The target is UDP-N-acetylbacillosamine N-acetyltransferase from Planctomycetota, and the sequence shown may be one domain of it.

Target sequence: MTDQIKEKGQGALLIYGAGGHGHVIAEAAKLAGFQVLGFVDDEAKLGDEMSLPLFQLNDERVVGAAIIVAVGDNLARRRITSDLVASGRHLANVVHPSAMVSESVGMGQGVFVGAGSIINSCAFLRDGVVINSGAVVEHHCQVNEYAHVGPGCVMGGGVSVGTCAMVGLGSRVLPRVKIGAYATIGAGAVVTTDVRESARVVGMPAKELSQVSAS

Starting binder, a nanobody numbered sequentially along its chain: QVQLQESGGGLVQAGESLRLSCAASGGTFSLSYMGWFRQAPGKEREFVASIILREGKAYAMDFVKGRFTISRDNSKNTLYLQMNSLKPEDTAVYYCAASVSEFFGILPRFYDYWGQGTQVTVSS

Predicted complex (target, then binder):
């Protein structure tokens, strides 16, 4: 058995986004063995509770570091990540050491797996996915690009989550449910049937809200 | 602290229209979504409609579909509820509410900030 299969000492890391999510990822990354250099943030007002330096993206001190994008909005995270990759930056995965991740789980790039989460056999987490604190992703789940599985969610076996979908805080998703791209599962919802692309569902059992004109 | 102030309530006859306004001020850059709730006498506060600020998309409960529309003045951080074809059962105190949560919900406790409410009374 070689220790090289489960590496420690992950190298230098820059965190894009200095909000609450960014600080959560910074702590997880330190625990996972990264040298966390600091933050990049587009907002002008930075430094409220910043424990690490703020850099410009092109600063020579950080251009060689891997990056993880710590932006909660799925579409913004995808856009920022795409720009970083196009400019030649390397993405990192950050997995909190307290997460239980099966050896058979596949991961893309730029993935965050939060503290206390469980990712079971043969699940796949694609690029830019967030598995938030304490979420349970059962066996054979497919979590597509830039989807977010919220804190305390429980997804049964074989669930698929579409690109950029938001699985809300504390929701329950029955086995083999397909959640469409860009869908939103309201917090606390119990999802018993498939959810169409771009739908917003709430309640127990979850029902689709009517989209109305906003003008 | 975000502050919300409703206006536009009043007494109207069944079949008439009314437009509610909700002005948001103070730290509004942190808001994720805004919405309207209503509370009829003896009833619990119920979700009516919301707008997801970053997306610009709005969602409503089925009981108001086709009668109420929601809109936003981006330059003034003001949310509107246009209520058409009003019925006596629409009589309630209407509340504006806002949330900073990245997770969407329709229960009152998902909303961090509340207005004082504006009375809408629809007489037959």

Every structure here is a computed model, and whether a change strengthens, weakens or preserves binding is likewise a computational judgement, not a measurement.

The first round makes three substitutions in CDR3 of the binder, F103T/F104L/I106H, and the variant shows a large predicted loss of affinity. The starting design therefore stays in place. In it, F103 lies against the target's H148, G150, P151, M166, G168 and L169. F104 packs against R200, V202 and L209 while its backbone hydrogen-bonds to the backbone of A187, and I106 rests on V202. The model finds no reliable pose for the variant, so its new contacts cannot be read. A plausible reason is the loss of two aromatic rings from a largely nonpolar contact area, though the round does not separate the three changes.

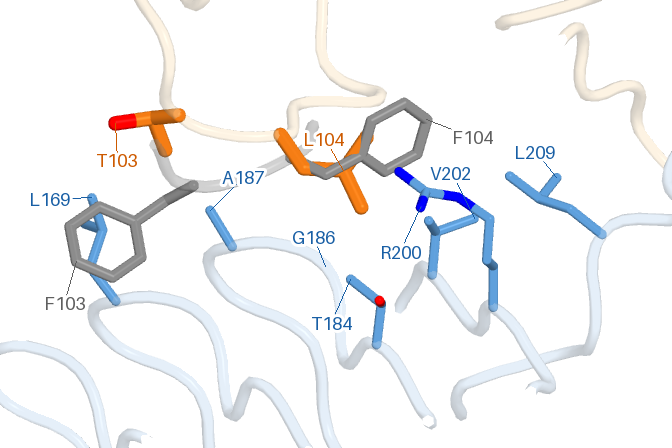
Close-up of F103T and F104L, with the old side chains in gray, the new ones in orange and target residues including A187, R200, V202 and L209 in blue. Dashes in these pictures mark polar contacts in a single prediction; the text counts only contacts that most of the models share.

The next round combines I51T in CDR2 with F110R in CDR3. Binding is predicted to deteriorate greatly versus the best design so far, which remains the starting design. There, I51 only grazes the target's A214, whereas F110 packs against A187. Again no dependable pose emerges for the variant. Arginine replaces a nonpolar ring with a long, charged chain, which probably suits the small, nonpolar A187 poorly. The contribution of I51T remains unknown.

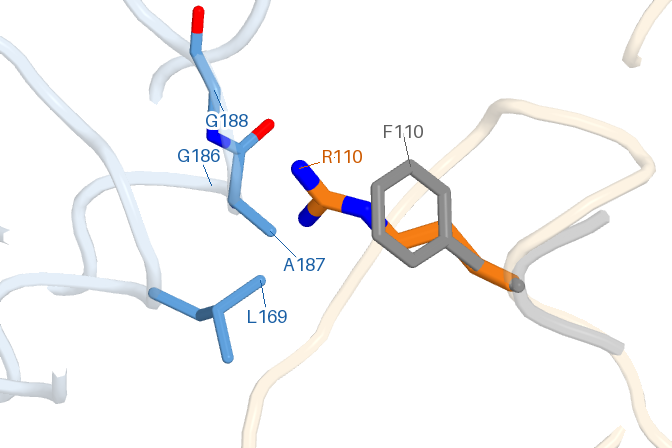
Close-up of F110R, laid onto the earlier design's pose, with A187 and its neighbors L169, G186 and G188.

The third round changes E55Y/Y59R/E102Q, the first two in CDR2 and the last in CDR3. The computed effect is a much looser hold on the target, and the starting design is kept. E55 of the binder forms a salt bridge with the target's R200, and Y59 packs on R200, L209 and Q211. E102 makes only slight contact with G72, H148 and M166. The variant has no pose firm enough to interpret, but the charges suggest a reason: E55Y removes the negative partner of R200, and Y59R brings a second positive charge into the same neighborhood.

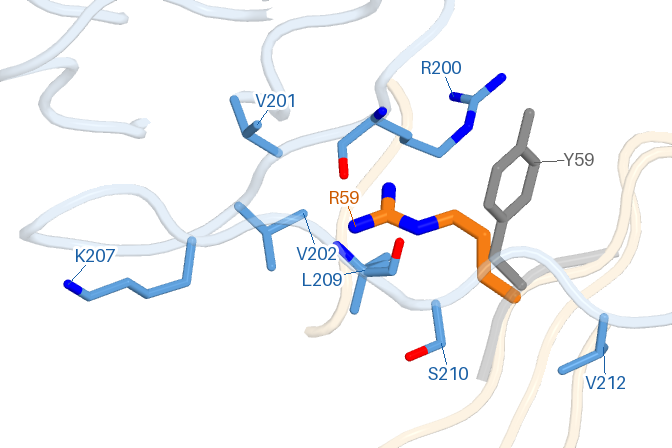
Close-up of Y59R, laid onto the earlier design's pose, near R200, L209 and S210.

I52M/Y59H/F110P follows, with two substitutions in CDR2 and one in CDR3. The model renders this binder far less sticky toward the target, so the starting design is still the best design so far. I52 packs on R200 of the target, Y59 covers R200, L209 and Q211, and F110 sits against A187. No trustworthy arrangement of the new side chains is predicted. Proline lacks the aromatic ring that F110 offers A187, which may contribute, but the three changes cannot be told apart.

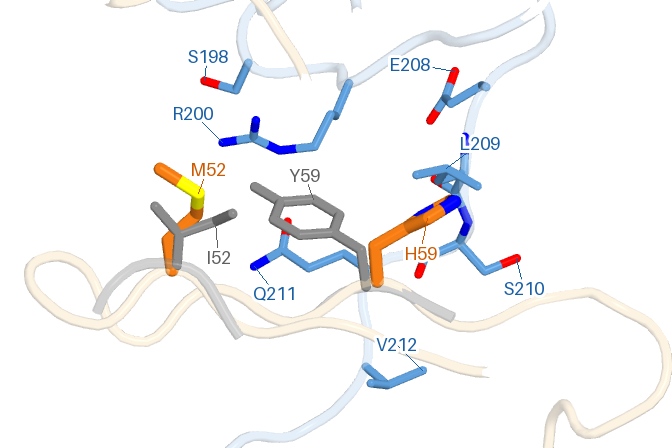
Close-up of Y59H and I52M, laid onto the earlier design's pose, near R200, L209 and Q211.

The fifth round is confined to two neighboring CDR3 residues, F103N/F104L. The variant suffers a large predicted loss of affinity, and the starting design is carried forward once more. Both phenylalanines have broad contacts to lose: F103 with H148, G150, P151, M166, G168 and L169, and F104 with R200, V202 and L209. The variant's pose is too uncertain to show what replaces them. Asparagine is smaller and more polar than phenylalanine, so it probably fills the largely nonpolar surroundings of position 103 less well. Leucine at 104 is nonpolar but lacks the ring, and its share of the loss is unresolved.

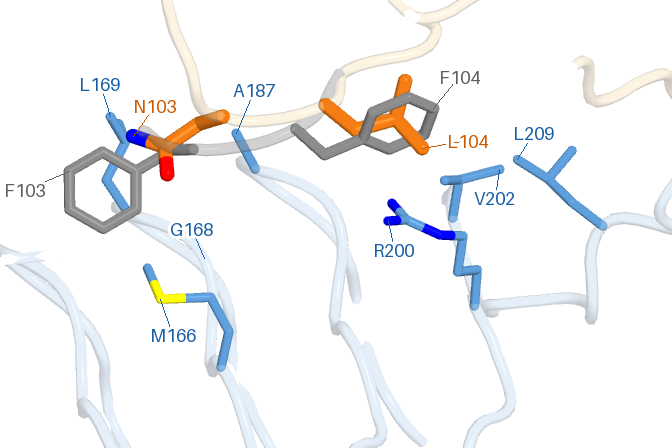
Close-up of F104L and F103N, with M166, L169, R200, V202 and L209 among the target residues drawn.

L53F/F103W/I106V places one substitution in CDR2 and two in CDR3. Binding is predicted to hold about steady versus the best design so far, so the starting design is retained. L53 has no lasting contact with the target, and neither does F53. W103 keeps every neighbor that F103 has, from H148 and G150 through P151 and M166 to G168 and L169, and V106 still packs on V202. The unchanged contacts fit the unchanged prediction. Tryptophan, like phenylalanine, is large and aromatic, which likely explains why it is accommodated at position 103.

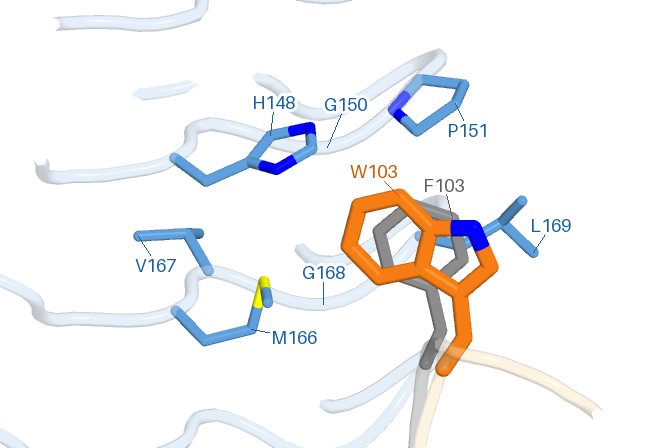
Close-up of F103W, with H148, P151, M166 and L169 among the target residues drawn.

In the seventh round, Y59W in CDR2 joins F104Y and R109Q in CDR3. The computed effect is a tighter hold on the target, and this variant becomes the best design so far. W59 covers the same R200, L209 and Q211 as Y59. Y104 retains both the backbone hydrogen bond to A187 and the packing on R200, V202 and L209. Position 109 has no steady target contact before or after. The listed contacts therefore do not explain the improvement, nor do they show which substitution brings it.

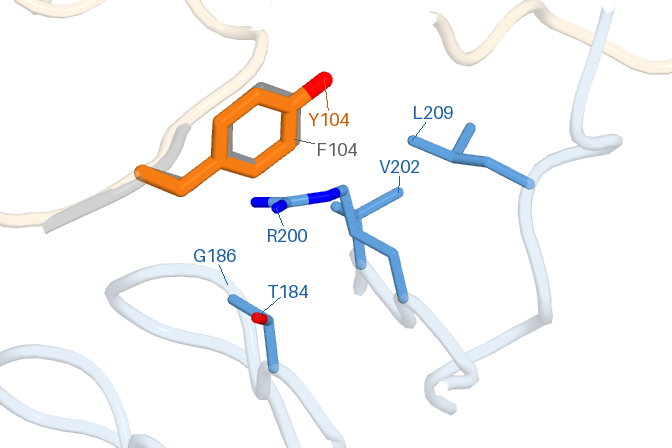
Close-up of F104Y, near T184, R200, V202 and L209.

Y104H/F110Y, both in CDR3, is built on that new best design. The modelled binder is far less sticky toward the target, and the substitutions are not carried forward. H104 preserves the backbone hydrogen bond to A187 and gains a hydrogen bond to R200, but it gives up the packing of Y104 on R200, V202 and L209. Y110 still packs on A187, as F110 does. Histidine's smaller, more polar ring probably cannot make up for the lost packing, although a contribution from F110Y cannot be excluded.

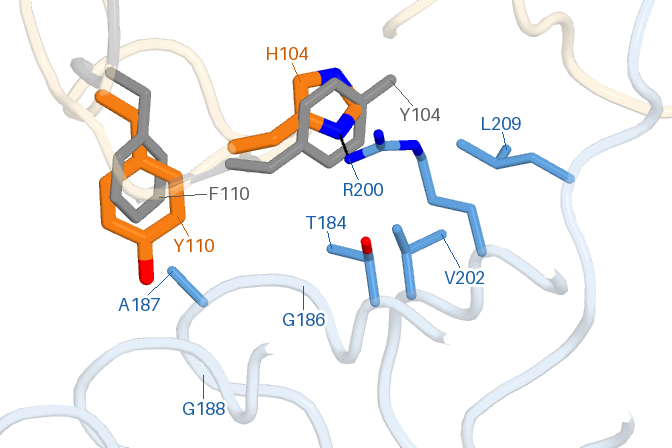
Close-up of Y104H and F110Y, near A187, R200, V202 and L209.

The ninth round pairs F103D with Y104F in CDR3. A large loss of affinity is predicted, leaving the best design so far unchanged. F103 is surrounded by H148, G150, P151, M166, G168 and L169, and Y104 packs on R200, V202 and L209. The variant yields no pose that can be relied on. Phenylalanine at 104 is what the starting design carries, with a full set of contacts, so suspicion falls on D103, whose negative charge is poorly matched to nonpolar neighbors such as P151, M166 and L169. That remains an inference, since the two changes come together.

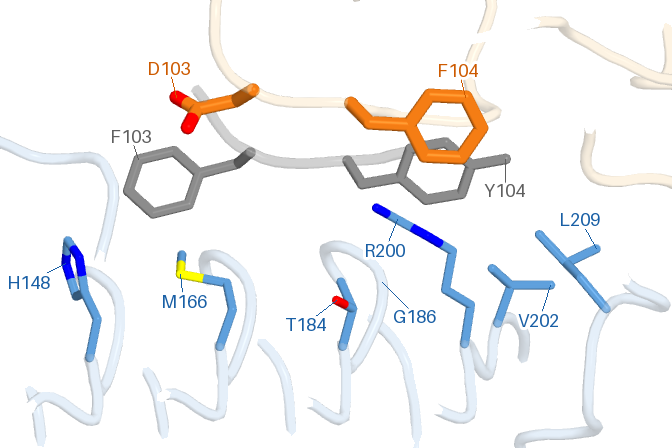
Close-up of Y104F and F103D, with M166, R200, V202 and L209 among the target residues drawn.

I51V/G56A/F103T changes two CDR2 positions and one in CDR3. Binding is predicted to deteriorate greatly versus the best design so far, which stands. I51 packs on A214 in this design, G56 merely brushes the same residue, and F103 keeps its wide contact with H148, G150, P151, M166, G168 and L169. No confident placement is available for the variant. I51V and G56A are modest changes in size, whereas F103T replaces a large ring with a small polar side chain, so the last is the likelier source of trouble, though this is not isolated.

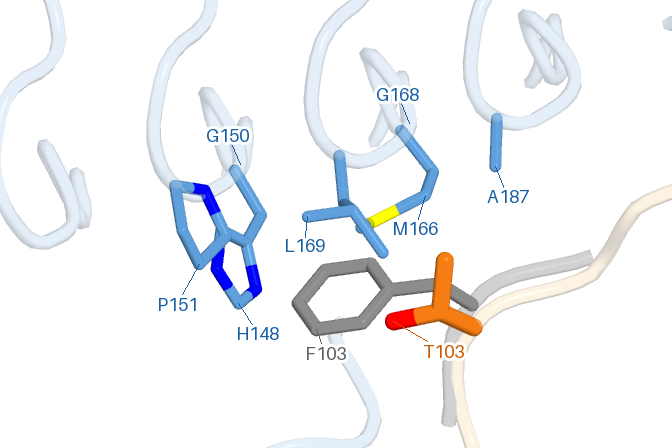
Close-up of F103T, with H148, P151, M166 and L169 among the target residues drawn.

The eleventh round substitutes two adjacent CDR3 residues, E102M/F103W. The binder's hold on the target is predicted to become tighter, and the variant is the new best design so far. E102 has only a slight contact with M166, while M102 packs on G72, H148 and M166. W103 retains all the contacts of F103. The added packing of a nonpolar side chain at 102 offers a reasonable explanation, especially as F103W appears in an earlier round with no predicted gain, but that round differs in its other residues.

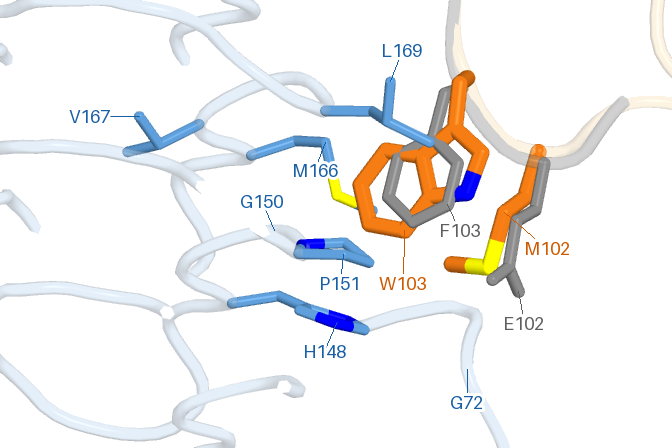
Close-up of F103W and E102M, with G72, H148, M166 and L169 among the target residues drawn.

R54N in CDR2 is then combined with G105S in CDR3. The computed model is stickier toward the target, and both substitutions enter the best design so far. R54 packs on the target's D73 and forms a salt bridge with it; N54, which is shorter and uncharged, makes a hydrogen bond to D73 instead. Position 105 has no steady contact in either version. Exchanging a salt bridge for a hydrogen bond does not obviously account for an improvement, so the cause stays open.

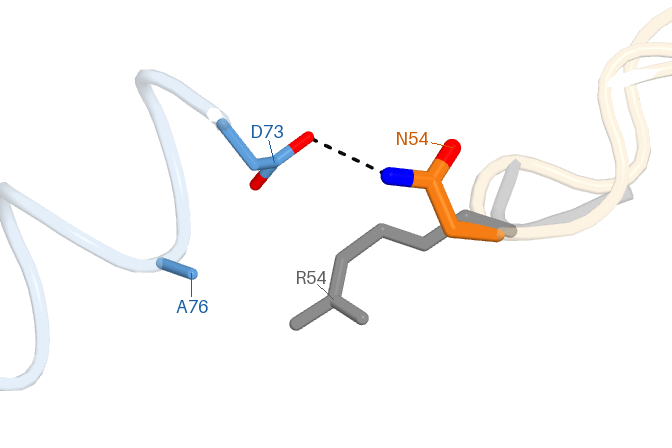
Close-up of R54N, near D73 and A76.

The thirteenth round brings together A58F in CDR2 and M102Q in CDR3. The variant shows a predicted loss of affinity, plain but not among the largest, and is set aside. F58 keeps the backbone hydrogen bond of A58 to V212 and adds packing on V212. Q102, by contrast, reduces the packing of M102 on G72, H148 and M166 to a light touch on G72. The more polar glutamine probably costs more at 102 than the ring at 58 returns, if F58 helps at all.

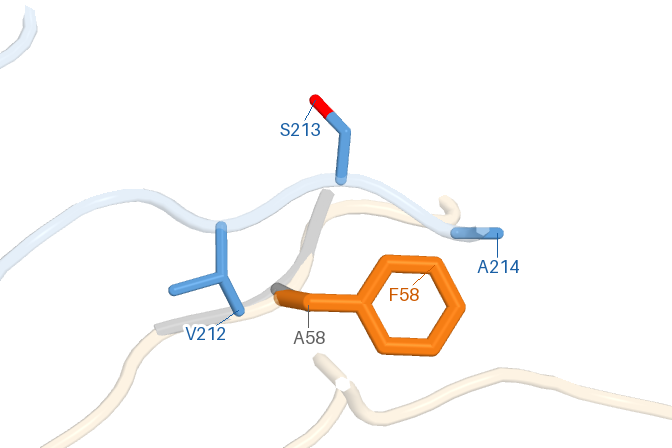
Close-up of A58F, near V212, S213 and A214.

N54G/W59N alters two CDR2 positions. Binding is predicted to deteriorate greatly versus the best design so far, which is retained. G54 has no side chain with which to keep the hydrogen bond of N54 to D73. N59 packs on R200, L209 and S210 and hydrogen-bonds to R200 and to the backbone of L209 and S210, but it loses W59's contact with Q211. Y104 also gains packing on T184. Despite these additions the prediction falls, which suggests that new polar contacts do not replace the broad aromatic surface of tryptophan.

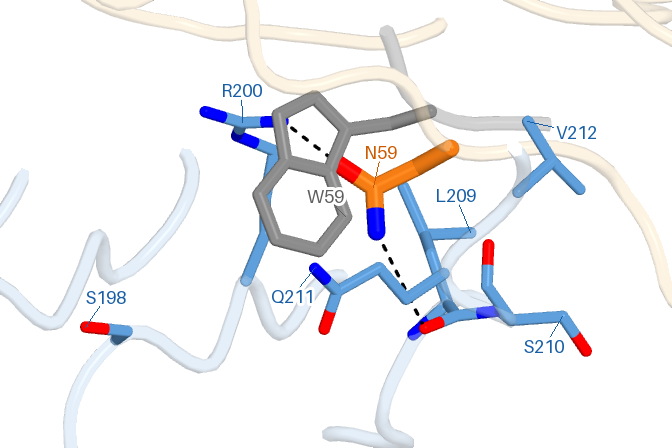
Close-up of W59N, near R200, L209, S210 and Q211.

A58I/W59Q again substitutes two CDR2 residues. The computed effect is a much looser hold on the target, and the best design so far is unchanged. I58 packs on V212 and A214 but loses the backbone hydrogen bond that A58 makes to V212. Q59 keeps contact with R200 and L209 but not with Q211, while Y104 gains packing on T184. Glutamine has no aromatic ring, a likely handicap at 59, though the lost backbone bond at 58 may matter as well.

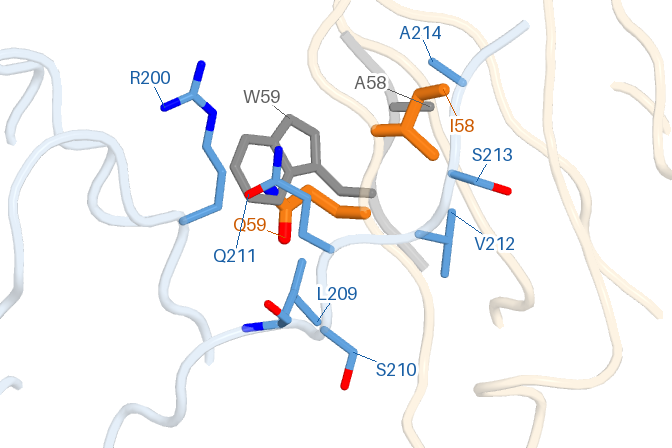
Close-up of W59Q and A58I, near R200, L209, Q211, V212 and A214.

The overall best is thus the design reached with R54N/G105S, which also carries Y59W, E102M, F103W, F104Y and R109Q. It is predicted to bind far better than the starting design, and its modelled interface is confident.

Final design: QVQLQESGGGLVQAGESLRLSCAASGGTFSLSYMGWFRQAPGKEREFVASIILNEGKAWAMDFVKGRFTISRDNSKNTLYLQMNSLKPEDTAVYYCAASVSMWYSILPQFYDYWGQGTQVTVSS

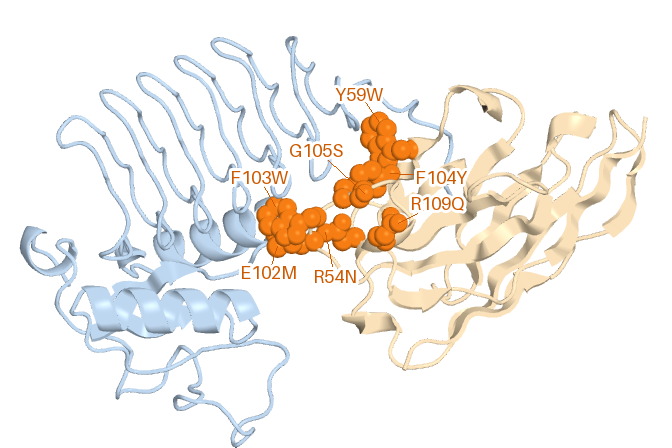
The whole final complex, with the target in pale blue, the binder in pale orange and the side chains that differ from the start as orange spheres.

For this target, the predictions favor a binder whose CDR3 presents large aromatic side chains to two neighboring areas. Position 103 calls for phenylalanine or tryptophan against H148, G150, P151, M166, G168 and L169; threonine, asparagine and aspartate appear there only in rounds with large predicted losses. Position 104 favors tyrosine or phenylalanine over R200, V202 and L209, while leucine and histidine accompany losses. Beside them, methionine at 102 is favored for its packing on G72, H148 and M166, and glutamine is best avoided. At 106, isoleucine or valine can cover V202. Phenylalanine at 110 is the safe choice against A187, since arginine, proline and tyrosine all occur in weakened variants, never alone.

In CDR2, position 59 wants a broad aromatic side chain, tryptophan or tyrosine, over R200, L209 and Q211. Arginine, histidine, asparagine and glutamine all coincide with large losses, even where hydrogen bonds are gained. E55 is worth keeping for its salt bridge with R200, and a side chain able to engage D73, such as asparagine, is favored at 54. Small alanine at 58 preserves the backbone hydrogen bond to V212, and neither larger replacement comes with a gain. The framework residues A60 and D62, which hydrogen-bond to S210, are never varied, so keeping them is prudent rather than tested. Because most substitutions arrive in combination, these preferences are strongest at 59 and 103, where several different replacements point the same way.